Reshaping an antibody against a DUF1292 protein

The target was a DUF1292 domain-containing protein from Bacillaceae: MSKPLELDGAKVLVFTKNDTTKLLMVFEEEEGSPREVPITALAIAEYDNDDRFYLFLCDKDWEVQADYLFDSVEESMHFAAKEFGIFEKEWSV

The starting antibody Fv, with its heavy (H:) and light (L:) chains each numbered sequentially, was: VH: EVQLVQSGGGLVKPGGSLRLSCAASGITLSLYEMSWVRQAPGKGLEWVSVIYVSGSTDYADSVKGRFTISRDNSKNTLYLQMNSLRAEDTAVYYCARSTLRRQGYHSLQYWGQGTLVTVSS VL: DIQMTQSPSSLSASVGDRVTITCRASQSIGKALNWYQQKPGKAPKLLIYAASNLKSGVPSRFSGSGSETEFTLTISSLHPDDFATYYCQQDDPFSPITFGQGTKVEIK

All structures and binding effects here were predicted from computer models, and none was measured.

The first round tried H:p.His106Arg in CDR-H3, which was predicted to weaken affinity for the target. Histidine had hydrogen-bonded to the target's Tyr68, whereas the longer, positively charged arginine formed a salt bridge with the target's Glu83. Pairing opposite charges apparently did not repay the loss here, and the starting design remained the baseline.

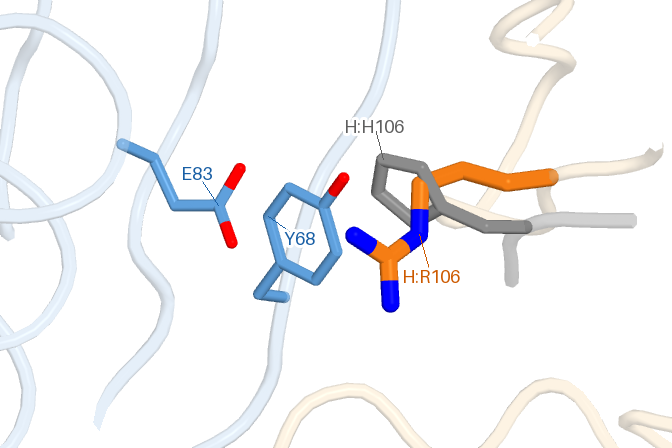
H:p.His106Arg near the target's Tyr68 and Glu83, with the old side chain gray, the new one orange and target residues blue. Only one of the repeated predictions is pictured each time, with dashes for its possible hydrogen bonds; a bond that most other predictions lack is treated as absent in the text.

When H:p.Ser54Asn was applied in CDR-H2, predicted binding weakened sharply. Serine had hydrogen-bonded to the backbone of the target's Lys82, made a backbone-to-backbone bond with Glu83 and rested against Phe84. The asparagine variant could not be placed reliably on the target, perhaps because this helical stretch left room only for a small side chain.

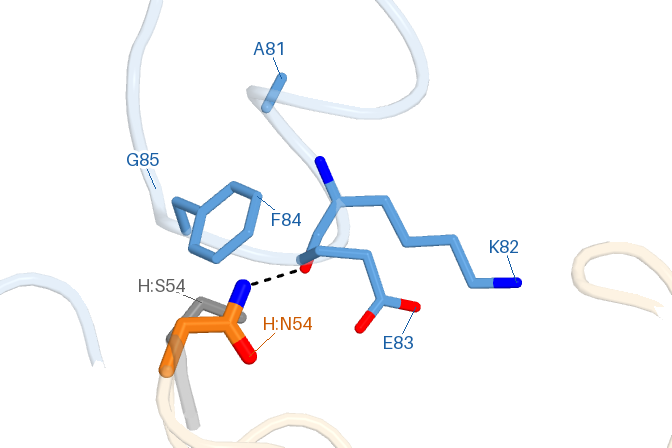
H:p.Ser54Asn beside target residues Ala81 through Gly85.

Round three combined H:p.Arg97Glu, H:p.Leu100Met and H:p.Gly104Thr in CDR-H3 with the framework replacement L:p.Tyr49Trp, and was strongly unfavorable for predicted binding. Reversing the charge at H:97 removed a salt bridge with the target's Glu28, and H:Thr104 lost glycine's backbone bond to the target's Asp67. H:Met100 kept most of leucine's hydrophobic partners, exchanging Ala66 for Leu57, while L:Trp49 only grazed the target. The broken polar links were plausible causes, though neither was tested alone.

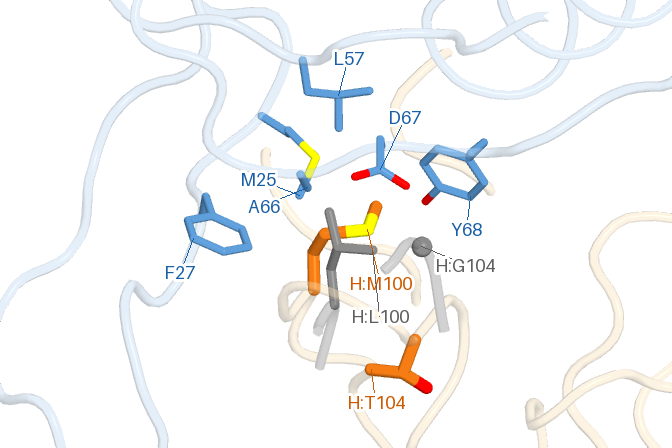
H:p.Leu100Met and H:p.Gly104Thr with the target's Met25, Phe27, Leu57, Ala66, Asp67 and Tyr68.

H:p.Ser54Gln was worth a look, because it greatly impaired predicted binding. As with asparagine, no trustworthy bound arrangement emerged. Both amides can form hydrogen bonds but are larger than serine, suggesting that fit against the target's helix mattered more than polarity alone.

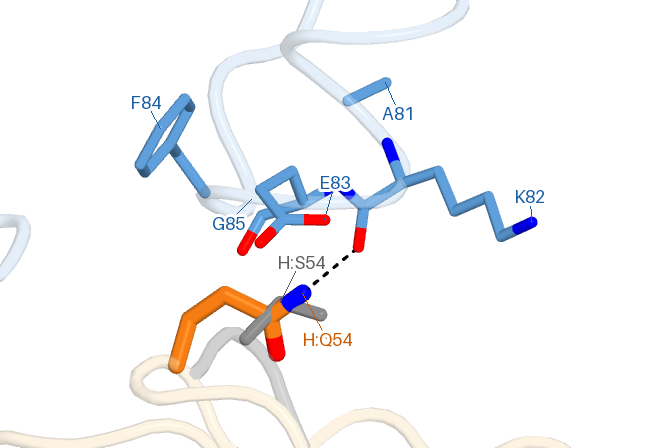
H:p.Ser54Gln beside target residues Ala81 through Gly85.

Also in CDR-H2, H:p.Tyr52Asn was predicted to weaken affinity greatly. Tyrosine had lain against the target's Lys82 and Glu83. Asparagine still touched Glu83 and bonded to the Lys82 backbone, but no longer covered that lysine, and contacts with the target's Tyr68 and Glu75 slipped elsewhere. A broad ring probably suited these long side chains better than a small amide.

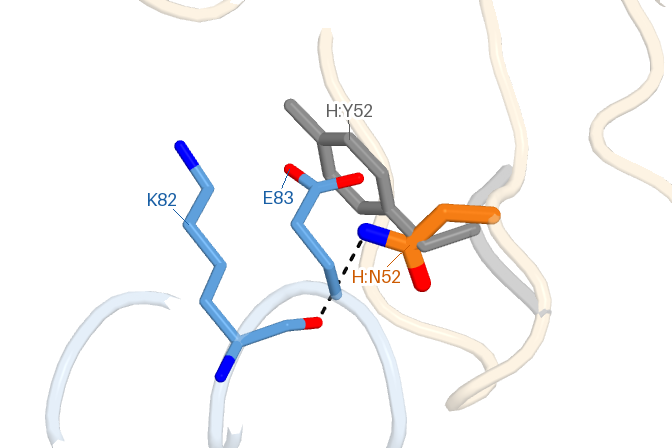
H:p.Tyr52Asn with the target's Lys82 and Glu83.

With H:p.Thr99Arg applied in CDR-H3, binding was expected to weaken. Threonine had only brushed the target's Glu28, while arginine lay against Glu28 and Glu31 and formed salt bridges with both. These seemingly attractive contacts did not explain the setback.

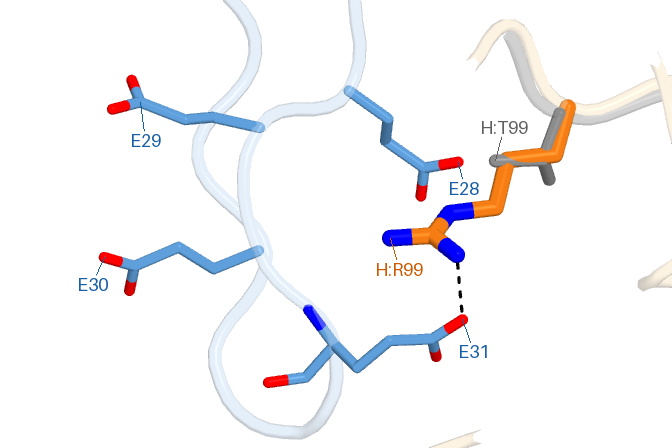
H:p.Thr99Arg beside target residues Glu28 through Glu31.

Round seven brought together H:p.Glu33Leu, H:p.Val53Thr, H:p.Arg102Glu and L:p.Pro93Ser, an unfavorable set for predicted binding. In CDR-H1, H:Leu33 removed a negative charge near the target's Glu83 and touched Met25. In CDR-H2, H:Thr53 bonded to the backbone of the target's Leu24 and Glu83. However, H:Glu102 in CDR-H3 lost arginine's bonds to the backbone of the target's Gln65 and Asp67. In CDR-L3, L:Ser93 gave up proline's contacts with the target's Phe79 and Lys82 for one with Tyr68. The losses may have outweighed the gains.

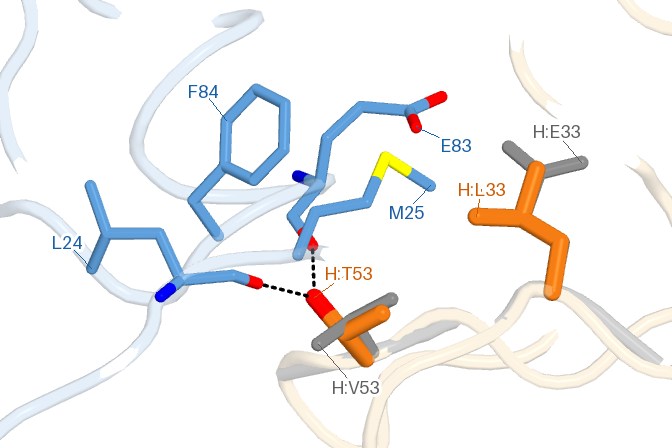
H:p.Val53Thr and H:p.Glu33Leu with the target's Leu24, Met25, Glu83 and Phe84.

The framework replacement L:p.Tyr49Leu merited a look, as it impaired predicted binding. Tyrosine had just skimmed the target's Glu30, and leucine made no consistent contact. So little changed at this position that direct contacts offered no clear explanation.

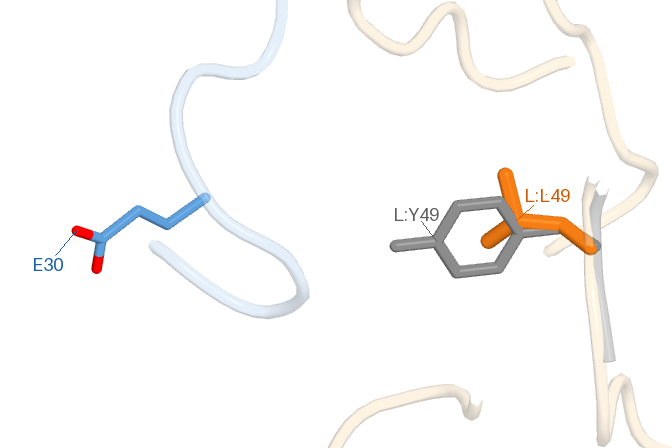
L:p.Tyr49Leu near the target's Glu30.

In round nine, H:p.Leu100Gln was predicted to reduce affinity steeply. This CDR-H3 leucine had nestled among the target's Met25, Phe27, Ala66 and Tyr68, all on strands. Glutamine kept Met25 and Phe27 and added a backbone bond to the target's Glu28, but lost Ala66 and Tyr68, while H:Gly104 let go of the target's Asp67. A polar amide was probably a poor match for this greasy patch.

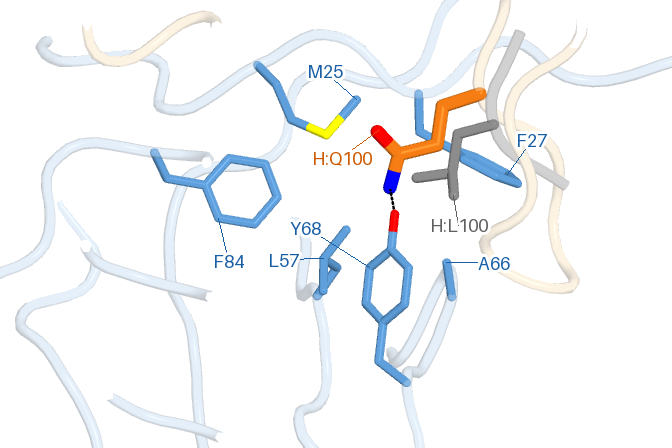
H:p.Leu100Gln among the target's Met25, Phe27, Leu57, Ala66, Tyr68 and Phe84.

When L:p.Pro93Ile was applied in CDR-L3, predicted binding strengthened. Proline had touched the target's Phe79 and bonded to Lys82 through its backbone. Isoleucine lost that bond but reached Tyr68 and Phe70 as well as Phe79, so its branched hydrocarbon likely filled this aromatic cluster better. H:Asp58 also gained a salt bridge with the target's Lys82, though that had appeared in several losing designs too. This design became the baseline.

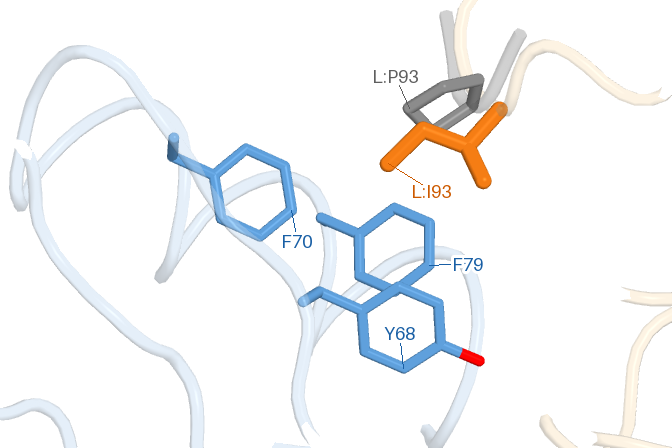
L:p.Pro93Ile with the target's Tyr68, Phe70 and Phe79.

On that baseline, H:p.Val53Thr alone was favorable for predicted binding. Valine had bonded to the target's Glu83 backbone through its own backbone. Threonine, similar in shape but carrying a hydroxyl, bonded to the backbone of both Leu24 and Glu83, and H:Leu31 gained a backbone bond to the target's Val26. Adding a polar group without adding bulk seemed to suit the site, a benefit that round seven's other replacements may have masked. The threonine was carried forward.

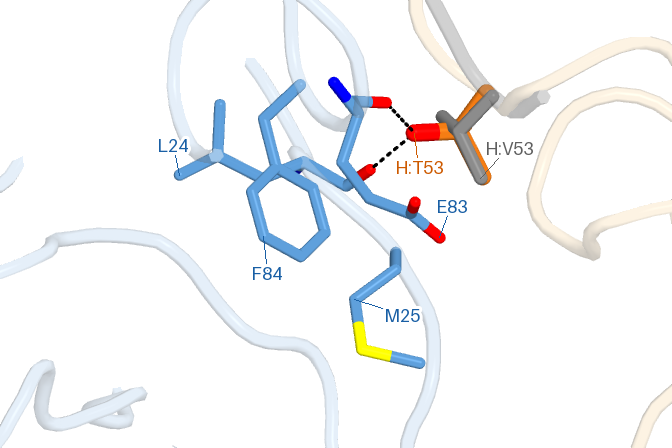
H:p.Val53Thr with the target's Leu24, Met25, Glu83 and Phe84.

H:p.His106Arg got another look in round twelve, where it severely impaired predicted binding. Histidine had been both bonding to and leaning on the target's Tyr68, and arginine again turned to Glu83. CDR-H3 gained contacts around the target's Glu28 and Glu30, but H:Leu100 lost Tyr68 and H:Arg102 lost its bond to the Gln65 backbone. The loop may have shifted at the expense of its existing hold.

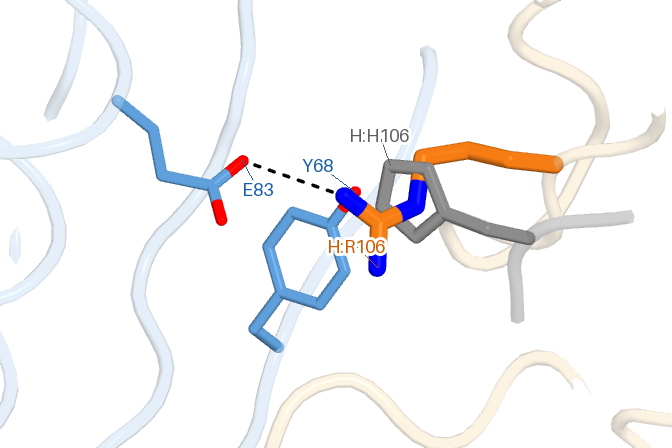
H:p.His106Arg with the target's Tyr68 and Glu83.

Round thirteen joined H:p.Tyr32Phe in CDR-H1 with H:p.Thr99Lys, H:p.Arg101Tyr and H:p.His106Arg in CDR-H3, and the set was predicted to improve affinity. Without its hydroxyl, H:Phe32 lost a bond to the target's Glu36, but it kept Val26 and added Glu28. H:Lys99 bonded to the Glu28 backbone, while H:Tyr101 exchanged a salt bridge with the target's Glu30 for faint contact with Phe27 and Ala66.

H:Arg106 once more left the target's Tyr68 for Glu83, this time without the accompanying losses at H:Leu100 and H:Arg102. Its neighbors may have accommodated it, or helped enough to outweigh it. No single replacement could be credited, and all four entered the baseline.

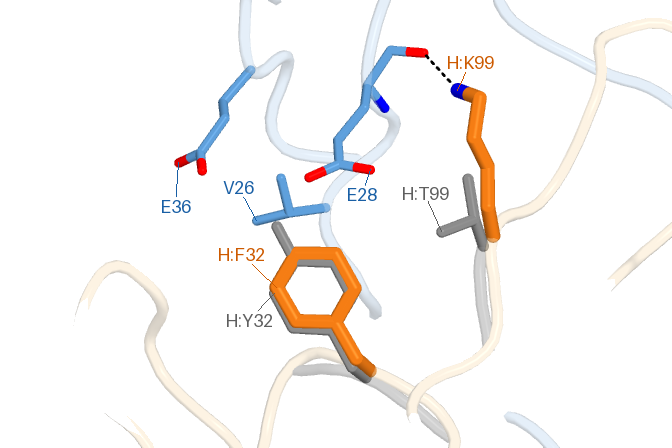
H:p.Tyr32Phe and H:p.Thr99Lys with the target's Val26, Glu28 and Glu36.

Once H:p.Tyr52Lys was applied, binding was expected to weaken. Lysine formed a salt bridge with the target's Glu83 but abandoned tyrosine's contact with Lys82, which also lost its bonds to H:Ser56 and H:Asp58. Together with the asparagine result, this suggested that the ring helped hold the target's Lys82 against CDR-H2.

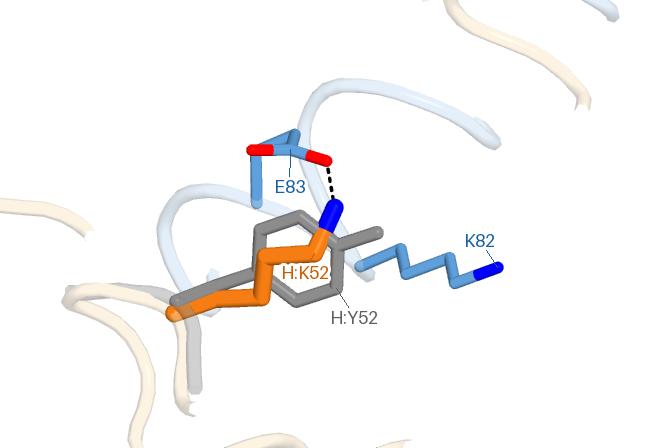
H:p.Tyr52Lys with the target's Lys82 and Glu83.

In CDR-L3, L:p.Phe94Met had essentially no effect on predicted binding. Methionine kept phenylalanine's contact with the target's Phe70 and dropped the one with Glu75, so a flexible hydrophobic chain seemed able to stand in for the ring. The baseline kept phenylalanine.

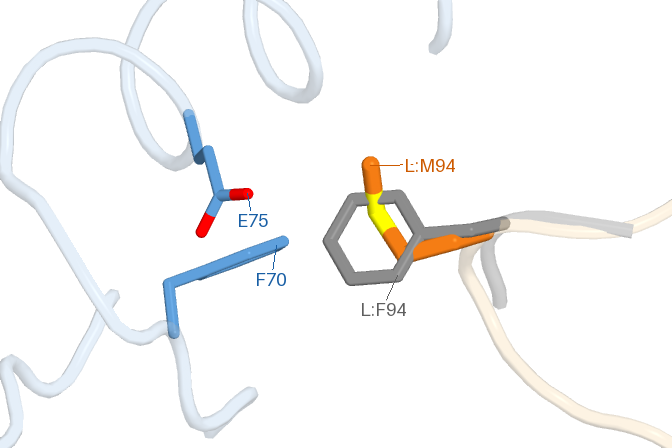
L:p.Phe94Met with the target's Phe70 and Glu75.

The combination of H:p.Glu33Leu, H:p.Tyr101Arg, H:p.Gln103Asn and H:p.Arg106Leu was worth a look, because it greatly impaired predicted binding. H:Arg101 regained the salt bridge with the target's Glu30, but H:Leu106 lost the one with Glu83 and hardly reached Tyr68. H:Leu33 and H:Asn103 made only glancing contacts, and H:Lys99 lost its bond to the target's Glu28 backbone. The cause could not be isolated, but removing the like-charge pairing of H:Glu33 with the target's Glu83 had again failed to rescue a combination.

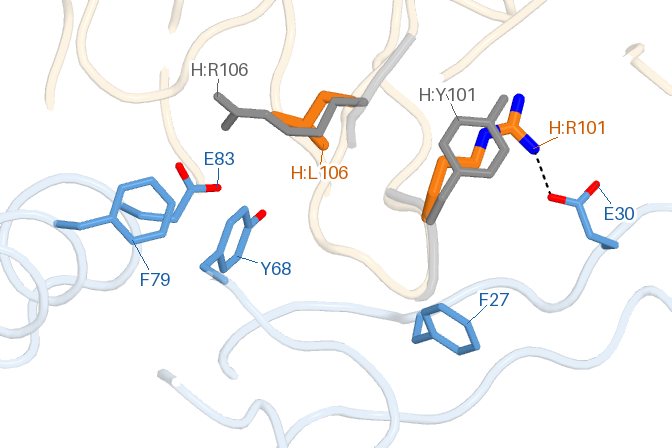
H:p.Tyr101Arg and H:p.Arg106Leu with the target's Phe27, Glu30, Tyr68, Phe79 and Glu83.

The best design overall came from round thirteen and carried L:p.Pro93Ile, H:p.Val53Thr, H:p.Tyr32Phe, H:p.Thr99Lys, H:p.Arg101Tyr and H:p.His106Arg. It was predicted to bind far better than the starting antibody, with a confidently modelled interface.

Its sequence was: VH: EVQLVQSGGGLVKPGGSLRLSCAASGITLSLFEMSWVRQAPGKGLEWVSVIYTSGSTDYADSVKGRFTISRDNSKNTLYLQMNSLRAEDTAVYYCARSKLYRQGYRSLQYWGQGTLVTVSS VL: DIQMTQSPSSLSASVGDRVTITCRASQSIGKALNWYQQKPGKAPKLLIYAASNLKSGVPSRFSGSGSETEFTLTISSLHPDDFATYYCQQDDIFSPITFGQGTKVEIK

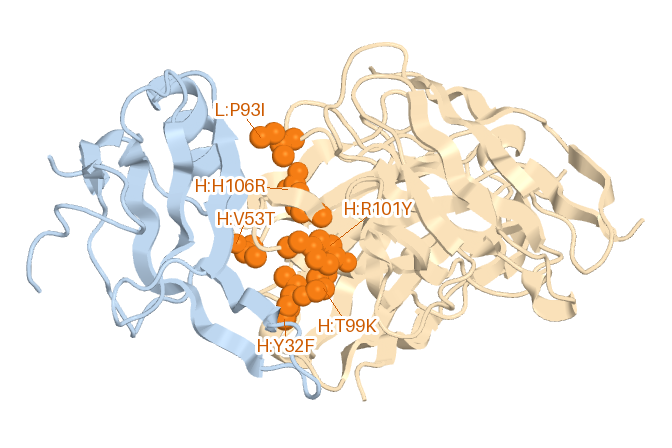
The whole final complex, with the target pale blue, the binder pale orange and side chains that differ from the start as orange spheres.

The predictions favored hydrophobic side chains over the target's nonpolar surface: leucine at H:100 against Met25, Phe27, Ala66 and Tyr68, isoleucine at L:93 against Tyr68 and Phe70, and phenylalanine or methionine at L:94 beside Phe70. Around the target's Lys82 and Glu83, they favored a ring at H:52, threonine's hydroxyl at H:53 and a small serine at H:54. The best design also kept H:Arg97 paired with the target's Glu28, and H:Arg102 and H:Gly104 bonded to the Asp67 backbone, although those positions were only changed in groups.

The predictions argued against larger amides at H:54, a polar amide at H:100, and giving up the tyrosines at H:52 or L:49. They also cautioned against adding positive charge simply because the target was acidic. Every lone replacement that formed its own new salt bridge fared worse, and arginine at H:106 advanced only alongside other changes. The dependable gains in these models came from fuller hydrophobic packing and hydrogen bonds to the target's backbone.